Mutating an antibody against a carrier domain-containing protein

The starting design was an antibody Fv, a pair of heavy and light variable domains, set against a mostly helical face of a carrier domain-containing protein.

Target: MALTPHAAGRHRVRERRSATMSTAEEISTLLVANFGTDPLAIAPEVSLRHLRLDSLALEELRLIIEDRMGVDLDDVQLSSRDTVGRLVDLVHRKAAA

Starting design: VH: QVQLVQSGAEVKKPGSSVKVSCKASGGNFRRSLFSWVRQAPGQGLEWMGWIIPISGRTNYAQKFQGRVIITADESSNTAYMELNSLKSEDTAVYYCAKREKKKKKNSNSNRVGDDEIWGQGTMVTVSS VL: DIVLTQTPLSLPVSLGDQASISCRSSQSVLQSSGNSLLHWYLQKPGQSPKLLIYKISNRLSGVPDRFSGSGSGTDFTLKISRVEAEDLGVYFCSQEDPIFRETFGAGTKLELK

Here is the predicted structure of the unmutated complex.
Amino acid sequence: MALTPHAAGRHRVRERRSATMSTAEEISTLLVANFGTDPLAIAPEVSLRHLRLDSLALEELRLIIEDRMGVDLDDVQLSSRDTVGRLVDLVHRKAAA
Amino acid sequence: QVQLVQSGAEVKKPGSSVKVSCKASGGNFRRSLFSWVRQAPGQGLEWMGWIIPISGRTNYAQKFQGRVIITADESSNTAYMELNSLKSEDTAVYYCAKREKKKKKNSNSNRVGDDEIWGQGTMVTVSS
Amino acid sequence: DIVLTQTPLSLPVSLGDQASISCRSSQSVLQSSGNSLLHWYLQKPGQSPKLLIYKISNRLSGVPDRFSGSGSGTDFTLKISRVEAEDLGVYFCSQEDPIFRETFGAGTKLELK
């Protein structure tokens, strides 16, 4: 299995993918699918700790996001105190680069 | 240079178990995903399961649930696949494959994804 | 489980021919994340499988541009514009879901006439 996480064909696809999921939707999907997170509990202001993601789970989450979304998070530190909204922002910026 | 070296060929009797090892040299063992895939002689590829060593989490194909145990030993950089209650139809080449976040190759090139590396395969023959 | 059906199972060619291999899935491989995680592998005789194309159409570095992948929904195609001797072997399509579970097609053997 080799997922090269890149990237949509066009800049427009990255910026305005109205027929595809937003970064927030993609992150929510990954949380539900991989960690069994209750989709109704996911909101921008909710901390990762509140979603019961401990430090090992956060390292796994980083791996999954990098693989599935084609981003490089090497220079990003994830903390259980980070909110879902901050995580989405960080990933969105890396995806837009 | 990342390499996966698997343990040698094995001949087993029906009803026994086999444990195949997959030693990784180089790369980041903890942040890898290790998959096991088998191939019966003259047949196609069949996914068995995976492990993510950093969390220890596993997932097994339904066909092998209850018979397969996949583990990882960080101290030796080795992943293992154990298949129990062997039958003749389990005769196959067993491959480990690793997906890892790739280090930047020459400079600041963005990592487009993980490099996928396969072991050389381990022939397991189950016969009376 | 998603079943991947490859056709043909055997594809005899002469060097220089164009080759086309079909992979049909039993249901859409478009994930809720927006990804279509449909991949193509080549296994040469006596070797482990090697990934050629990921996510329908993206060639890995080092894969010649004579290889191209296309498709959507349930129908996918790998094309080789001019077959060379190094291209002979068995081609597999694969798909994986959001939790990395994977299935493979049965394979298509590309061989000389």

Every structure and effect on binding here is a prediction model's informed guess, and none was measured. Antibody residues are marked heavy or light and numbered sequentially along each chain.

The heavy chain met an acidic surface with positive side chains. Heavy R31 formed salt bridges with target E59 and E66, heavy R99 with target D67, and heavy K101 with target E66, D72 and D74. Heavy I52, S55 and R57 gathered around target E60, while light F100 lay against target I64, D67 and R68. Each mutant was built on and compared with the working design, the best one so far.

Heavy I52→F was predicted to be very helpful. The isoleucine had touched only target E60, whereas the phenylalanine also reached target L63. The antibody settled differently, bringing heavy R31 against that leucine too. The larger ring probably covered a hydrophobic spot among the charges. This mutant became the working design.

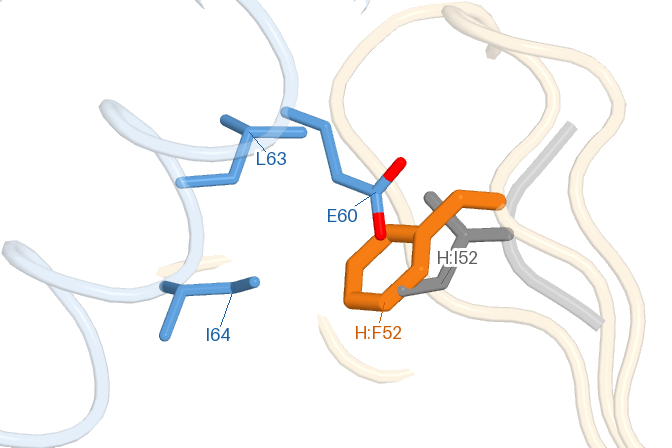
Heavy I52→F, with the old side chain in gray, the new one in orange, and target E60, L63 and I64 in blue. Only one of the repeated predictions is pictured each time, with dashes for its possible hydrogen bonds; the description keeps to bonds found in a majority of the models.

Heavy I54→D was expected to hurt badly. The isoleucine had rested against target E59 and E60, but the aspartate only grazed target L56 and E60. The antibody moved, and the light chain lost contacts with target N34. A negative charge beside these glutamates was probably repelled.

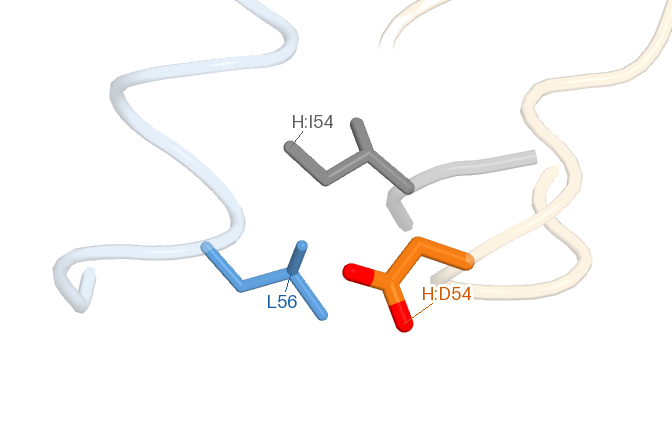
Heavy I54→D near target L56, with the old antibody laid onto the new pose.

Light F100→M was computed to be unfavorable. Methionine kept the contacts with target I64 and R68 but lost target D67, and heavy I54 came away from target E60. A slim, flexible chain may have filled this site less well than a flat ring.

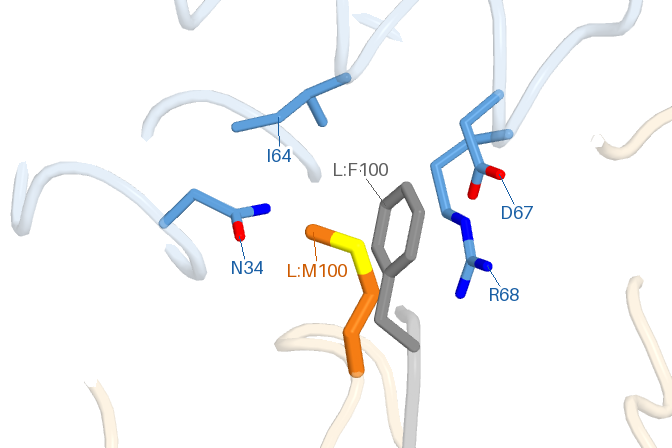
Light F100→M with target N34, I64, D67 and R68.

Heavy F52→M / light F100→P was predicted to be very harmful. The antibody could not be placed reliably, leaving no new contacts to interpret. Both mutations removed aromatic rings from the interface, and proline also restricts the backbone, but their effects could not be separated.

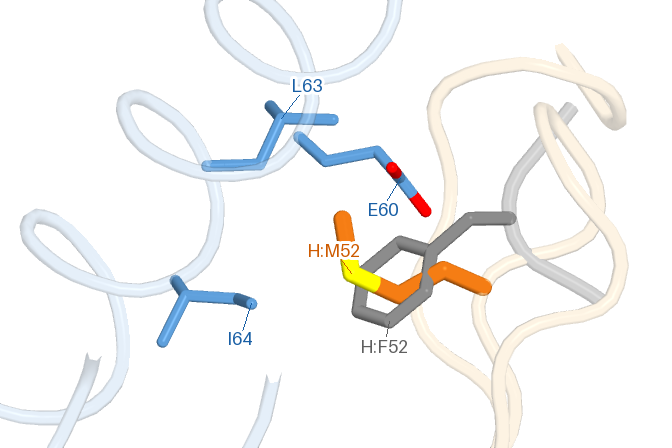
Heavy F52→M with target E60, L63 and I64.

Light F100→W was computed to be strongly unfavorable. Tryptophan still touched target I64, D67 and R68, and even added a hydrogen bond to the aspartate. The antibody repositioned, and target N34 traded a hydrogen bond with light P98 for one with heavy R57. These contacts did not explain so large a penalty, though the bigger ring may have fitted awkwardly.

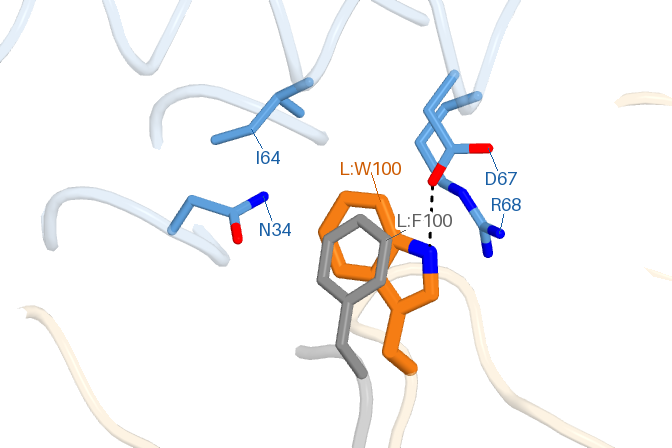
Light F100→W with target N34, I64, D67 and R68.

Heavy F52→H / heavy R99→A was expected to hurt a great deal. In an altered pose, histidine hydrogen-bonded to target E60 but no longer reached target L63. Alanine gave up the salt bridge to target D67, while also removing a positive charge near target R68. Either lost contact could have outweighed the gains.

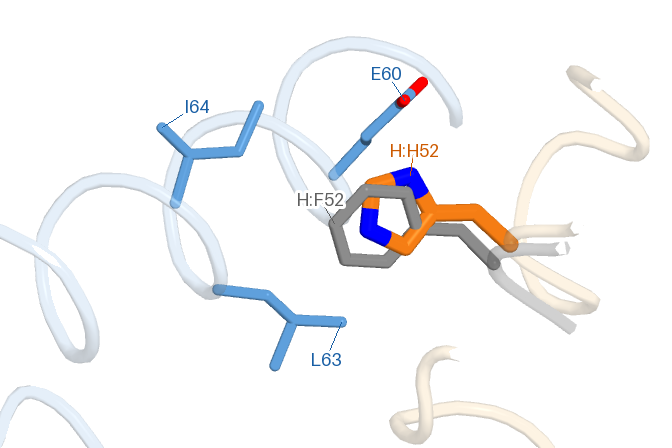
Heavy F52→H with target E60, L63 and I64.

Heavy D114→S was expected to help a great deal. The aspartate had made no lasting contact, and serine merely brushed target D67. The gains lay nearby in the loop: heavy N110 formed a backbone hydrogen bond with target D72 and touched target K94, and heavy R111 bonded to the backbone of target M69. Removing a negative charge plausibly let the loop settle against the acidic surface. The mutation joined the working design.

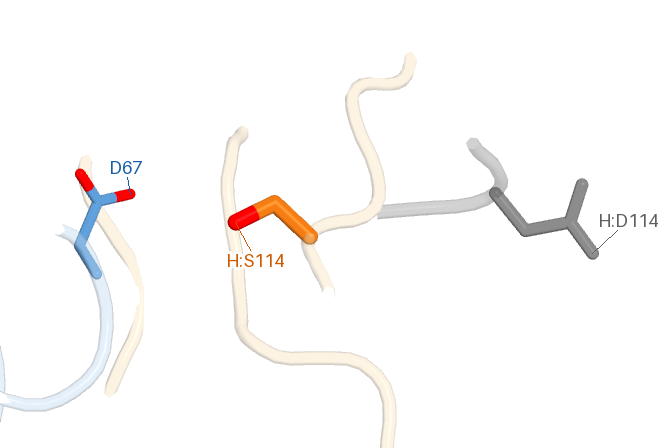
Heavy D114→S near target D67, with the old antibody laid onto the new pose.

Heavy K101→Y was predicted to be harmful. Tyrosine found target L63 and hydrogen-bonded to target D67, but the lysine's salt bridges to target E66, D72 and D74 disappeared. The new contacts apparently could not replace a positive charge within that acidic cluster.

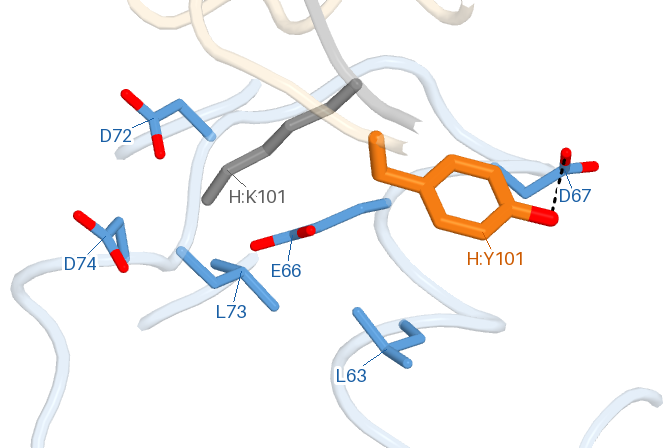
Heavy K101→Y with target L63, E66, D67, D72 and D74.

Heavy F52→L / heavy V112→N was computed to be unfavorable. Leucine kept target E60 but missed target L63. The valine had lain along target G70, V71 and D72, bonding backbone to backbone with the glycine, whereas asparagine only skimmed target D67 through G70. The antibody moved, and the recent gains at heavy N110 and R111 were lost. Either mutation could have been responsible.

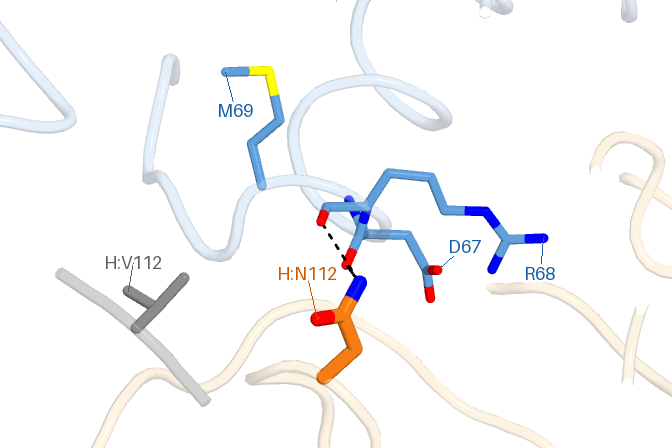
Heavy V112→N near target D67, R68 and M69, with the old antibody laid onto the new pose.

Heavy K101→D was predicted to be very harmful. Aspartate lost the lysine's salt bridges and found no stable partner. The pose changed, and neighboring hydrogen bonds to the backbone of target G70 and D72 broke. Reversing the charge cost more than removing it with tyrosine, consistent with repulsion from the acidic cluster.

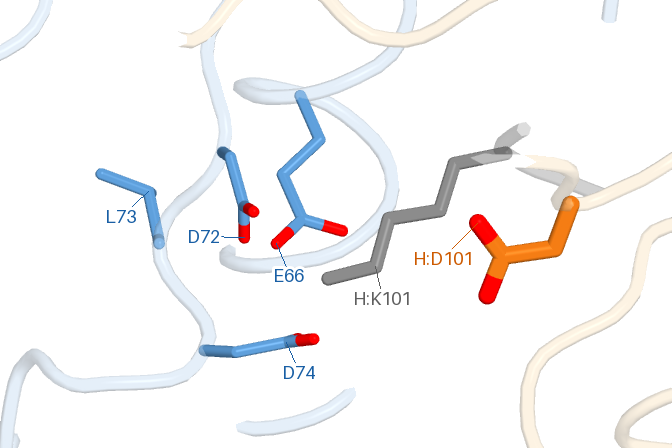
Heavy K101→D with target E66, D72, L73 and D74.

Light L37→I was predicted to be harmless but no real improvement, so it was not kept. Both side chains touched target R68, suggesting that either similarly sized hydrocarbon would serve. Changes elsewhere, including a hydrogen bond from light K55 to the backbone of target D67, brought no net benefit.

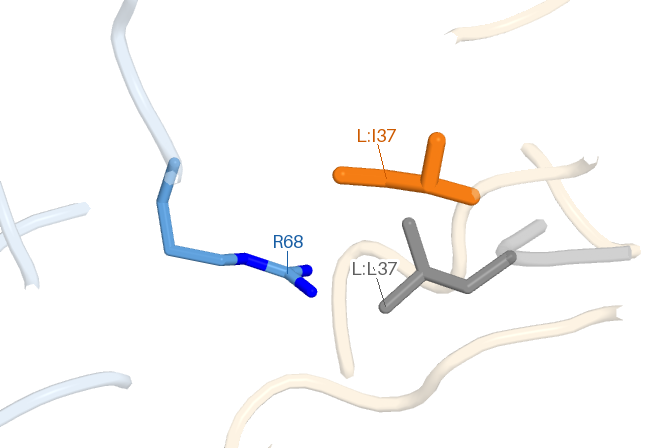
Light L37→I with target R68.

Heavy R31→W / heavy K103→S was expected to hurt severely. The arginine, although close to positive target R62, had formed salt bridges with target E66 and D74. Tryptophan made only glancing contact with target E59 and L63. Serine lost the lysine's salt bridge to target D74, and heavy K101 lost its own to target D72. The drop in positive charge was a likely cause, though neither mutation was tested alone.

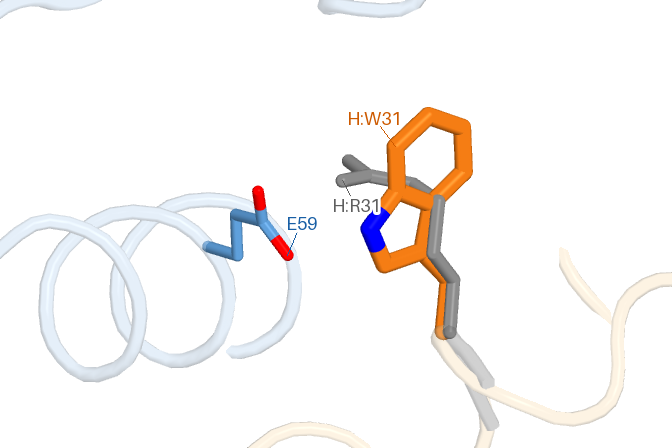
Heavy R31→W near target E59, with the old antibody laid onto the new pose.

Heavy S55→V was computed to be strongly unfavorable. Valine touched target L56 and E60 but had no hydroxyl to keep the serine's hydrogen bond to that glutamate. Heavy F52 also lost target L63, and heavy N110 lost contacts with target D72 and K94. The hydroxyl may have helped hold the wider interface in place.

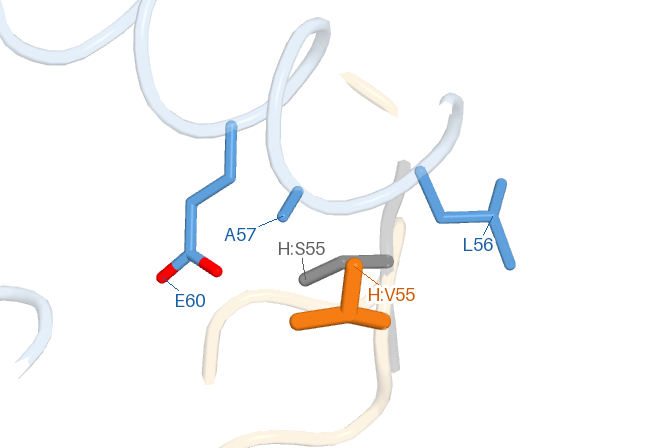
Heavy S55→V with target L56, A57 and E60.

Heavy K103→E was computed to be about neutral, and the working design stayed as it was. Glutamate lost the lysine's contacts with target D72 and D74, but heavy K104 picked up a salt bridge to target D72. That neighbor may have compensated for the charge reversal.

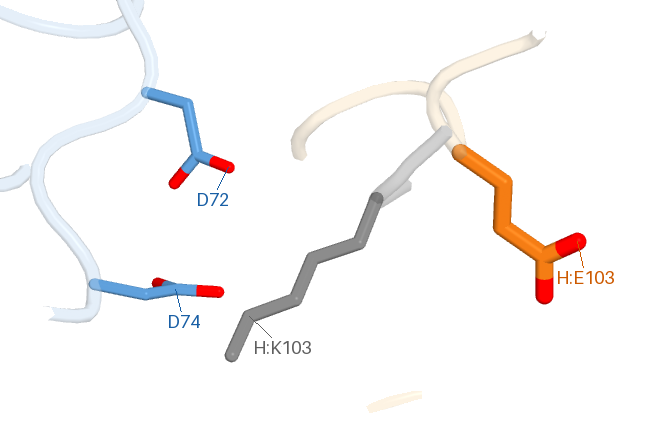
Heavy K103→E with target D72 and D74.

Heavy S55→T / light I99→S was predicted to be helpful. Threonine kept the hydrogen bond to target E60 and also rested against target L56 and E60, combining serine's hydroxyl with valine's shape. Light S99 still touched target A33 but left target N34, which heavy R57 now contacted, and light P98 reached target T29. Neither mutation could be credited alone, and both entered the working design.

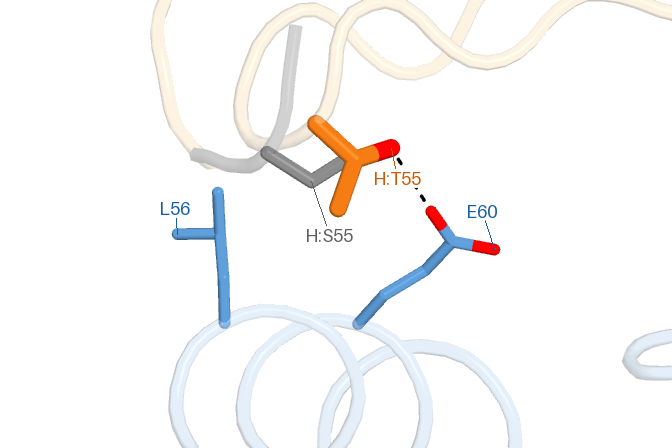
Heavy S55→T with target L56 and E60.

Heavy R111→Q was expected to make little difference and was not kept. The arginine had hydrogen-bonded to the backbone of target M69 and G70, while glutamine scarcely reached the glycine. The contacts did not explain why that loss was tolerated.

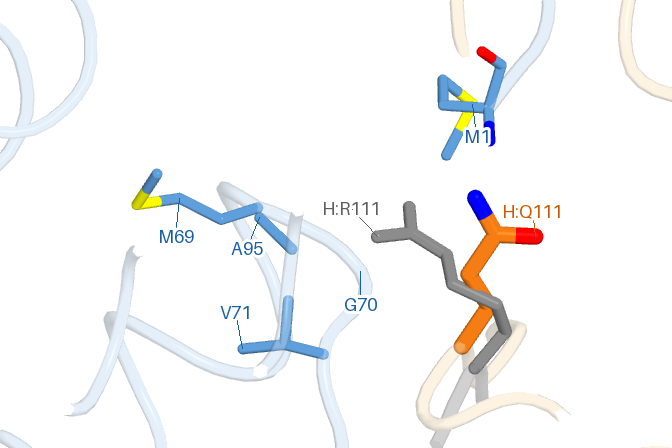
Heavy R111→Q with target M69, G70 and V71.

The best design overall carried heavy I52→F / heavy S55→T / heavy D114→S / light I99→S. It was predicted to be far more favorable than the start, with a confidently modelled interface.

Final design: VH: QVQLVQSGAEVKKPGSSVKVSCKASGGNFRRSLFSWVRQAPGQGLEWMGWIFPITGRTNYAQKFQGRVIITADESSNTAYMELNSLKSEDTAVYYCAKREKKKKKNSNSNRVGSDEIWGQGTMVTVSS VL: DIVLTQTPLSLPVSLGDQASISCRSSQSVLQSSGNSLLHWYLQKPGQSPKLLIYKISNRLSGVPDRFSGSGSGTDFTLKISRVEAEDLGVYFCSQEDPSFRETFGAGTKLELK

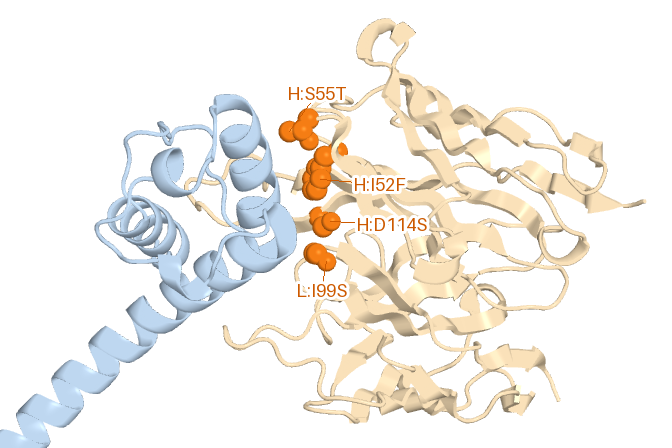
The whole final complex, with the target in pale blue, the antibody in pale orange, and side chains that differ from the start as orange spheres.

Against this target, the predictions favored positive charge facing the acidic surface, most clearly lysine at heavy 101 beside target E66, D72 and D74. Heavy R31 and R99 also supplied salt bridges, though they were changed only in double mutants. Neutral serine was preferred to aspartate at heavy 114, with heavy N110 and V112 lying along the backbone of target G70 to D72. Heavy 103, heavy 111 and light 37 each tolerated a substitution.

Among the charges, the predictions favored phenylalanine at heavy 52, reaching target L63, and at light 100, against target I64, D67 and R68. Heavy 55 did best with a small hydroxyl side chain bonded to target E60. The changes they argued against were an acid at heavy 54, 101 or 114, loss of the hydroxyl at heavy 55, and either a slimmer chain or a bulkier ring at light 100.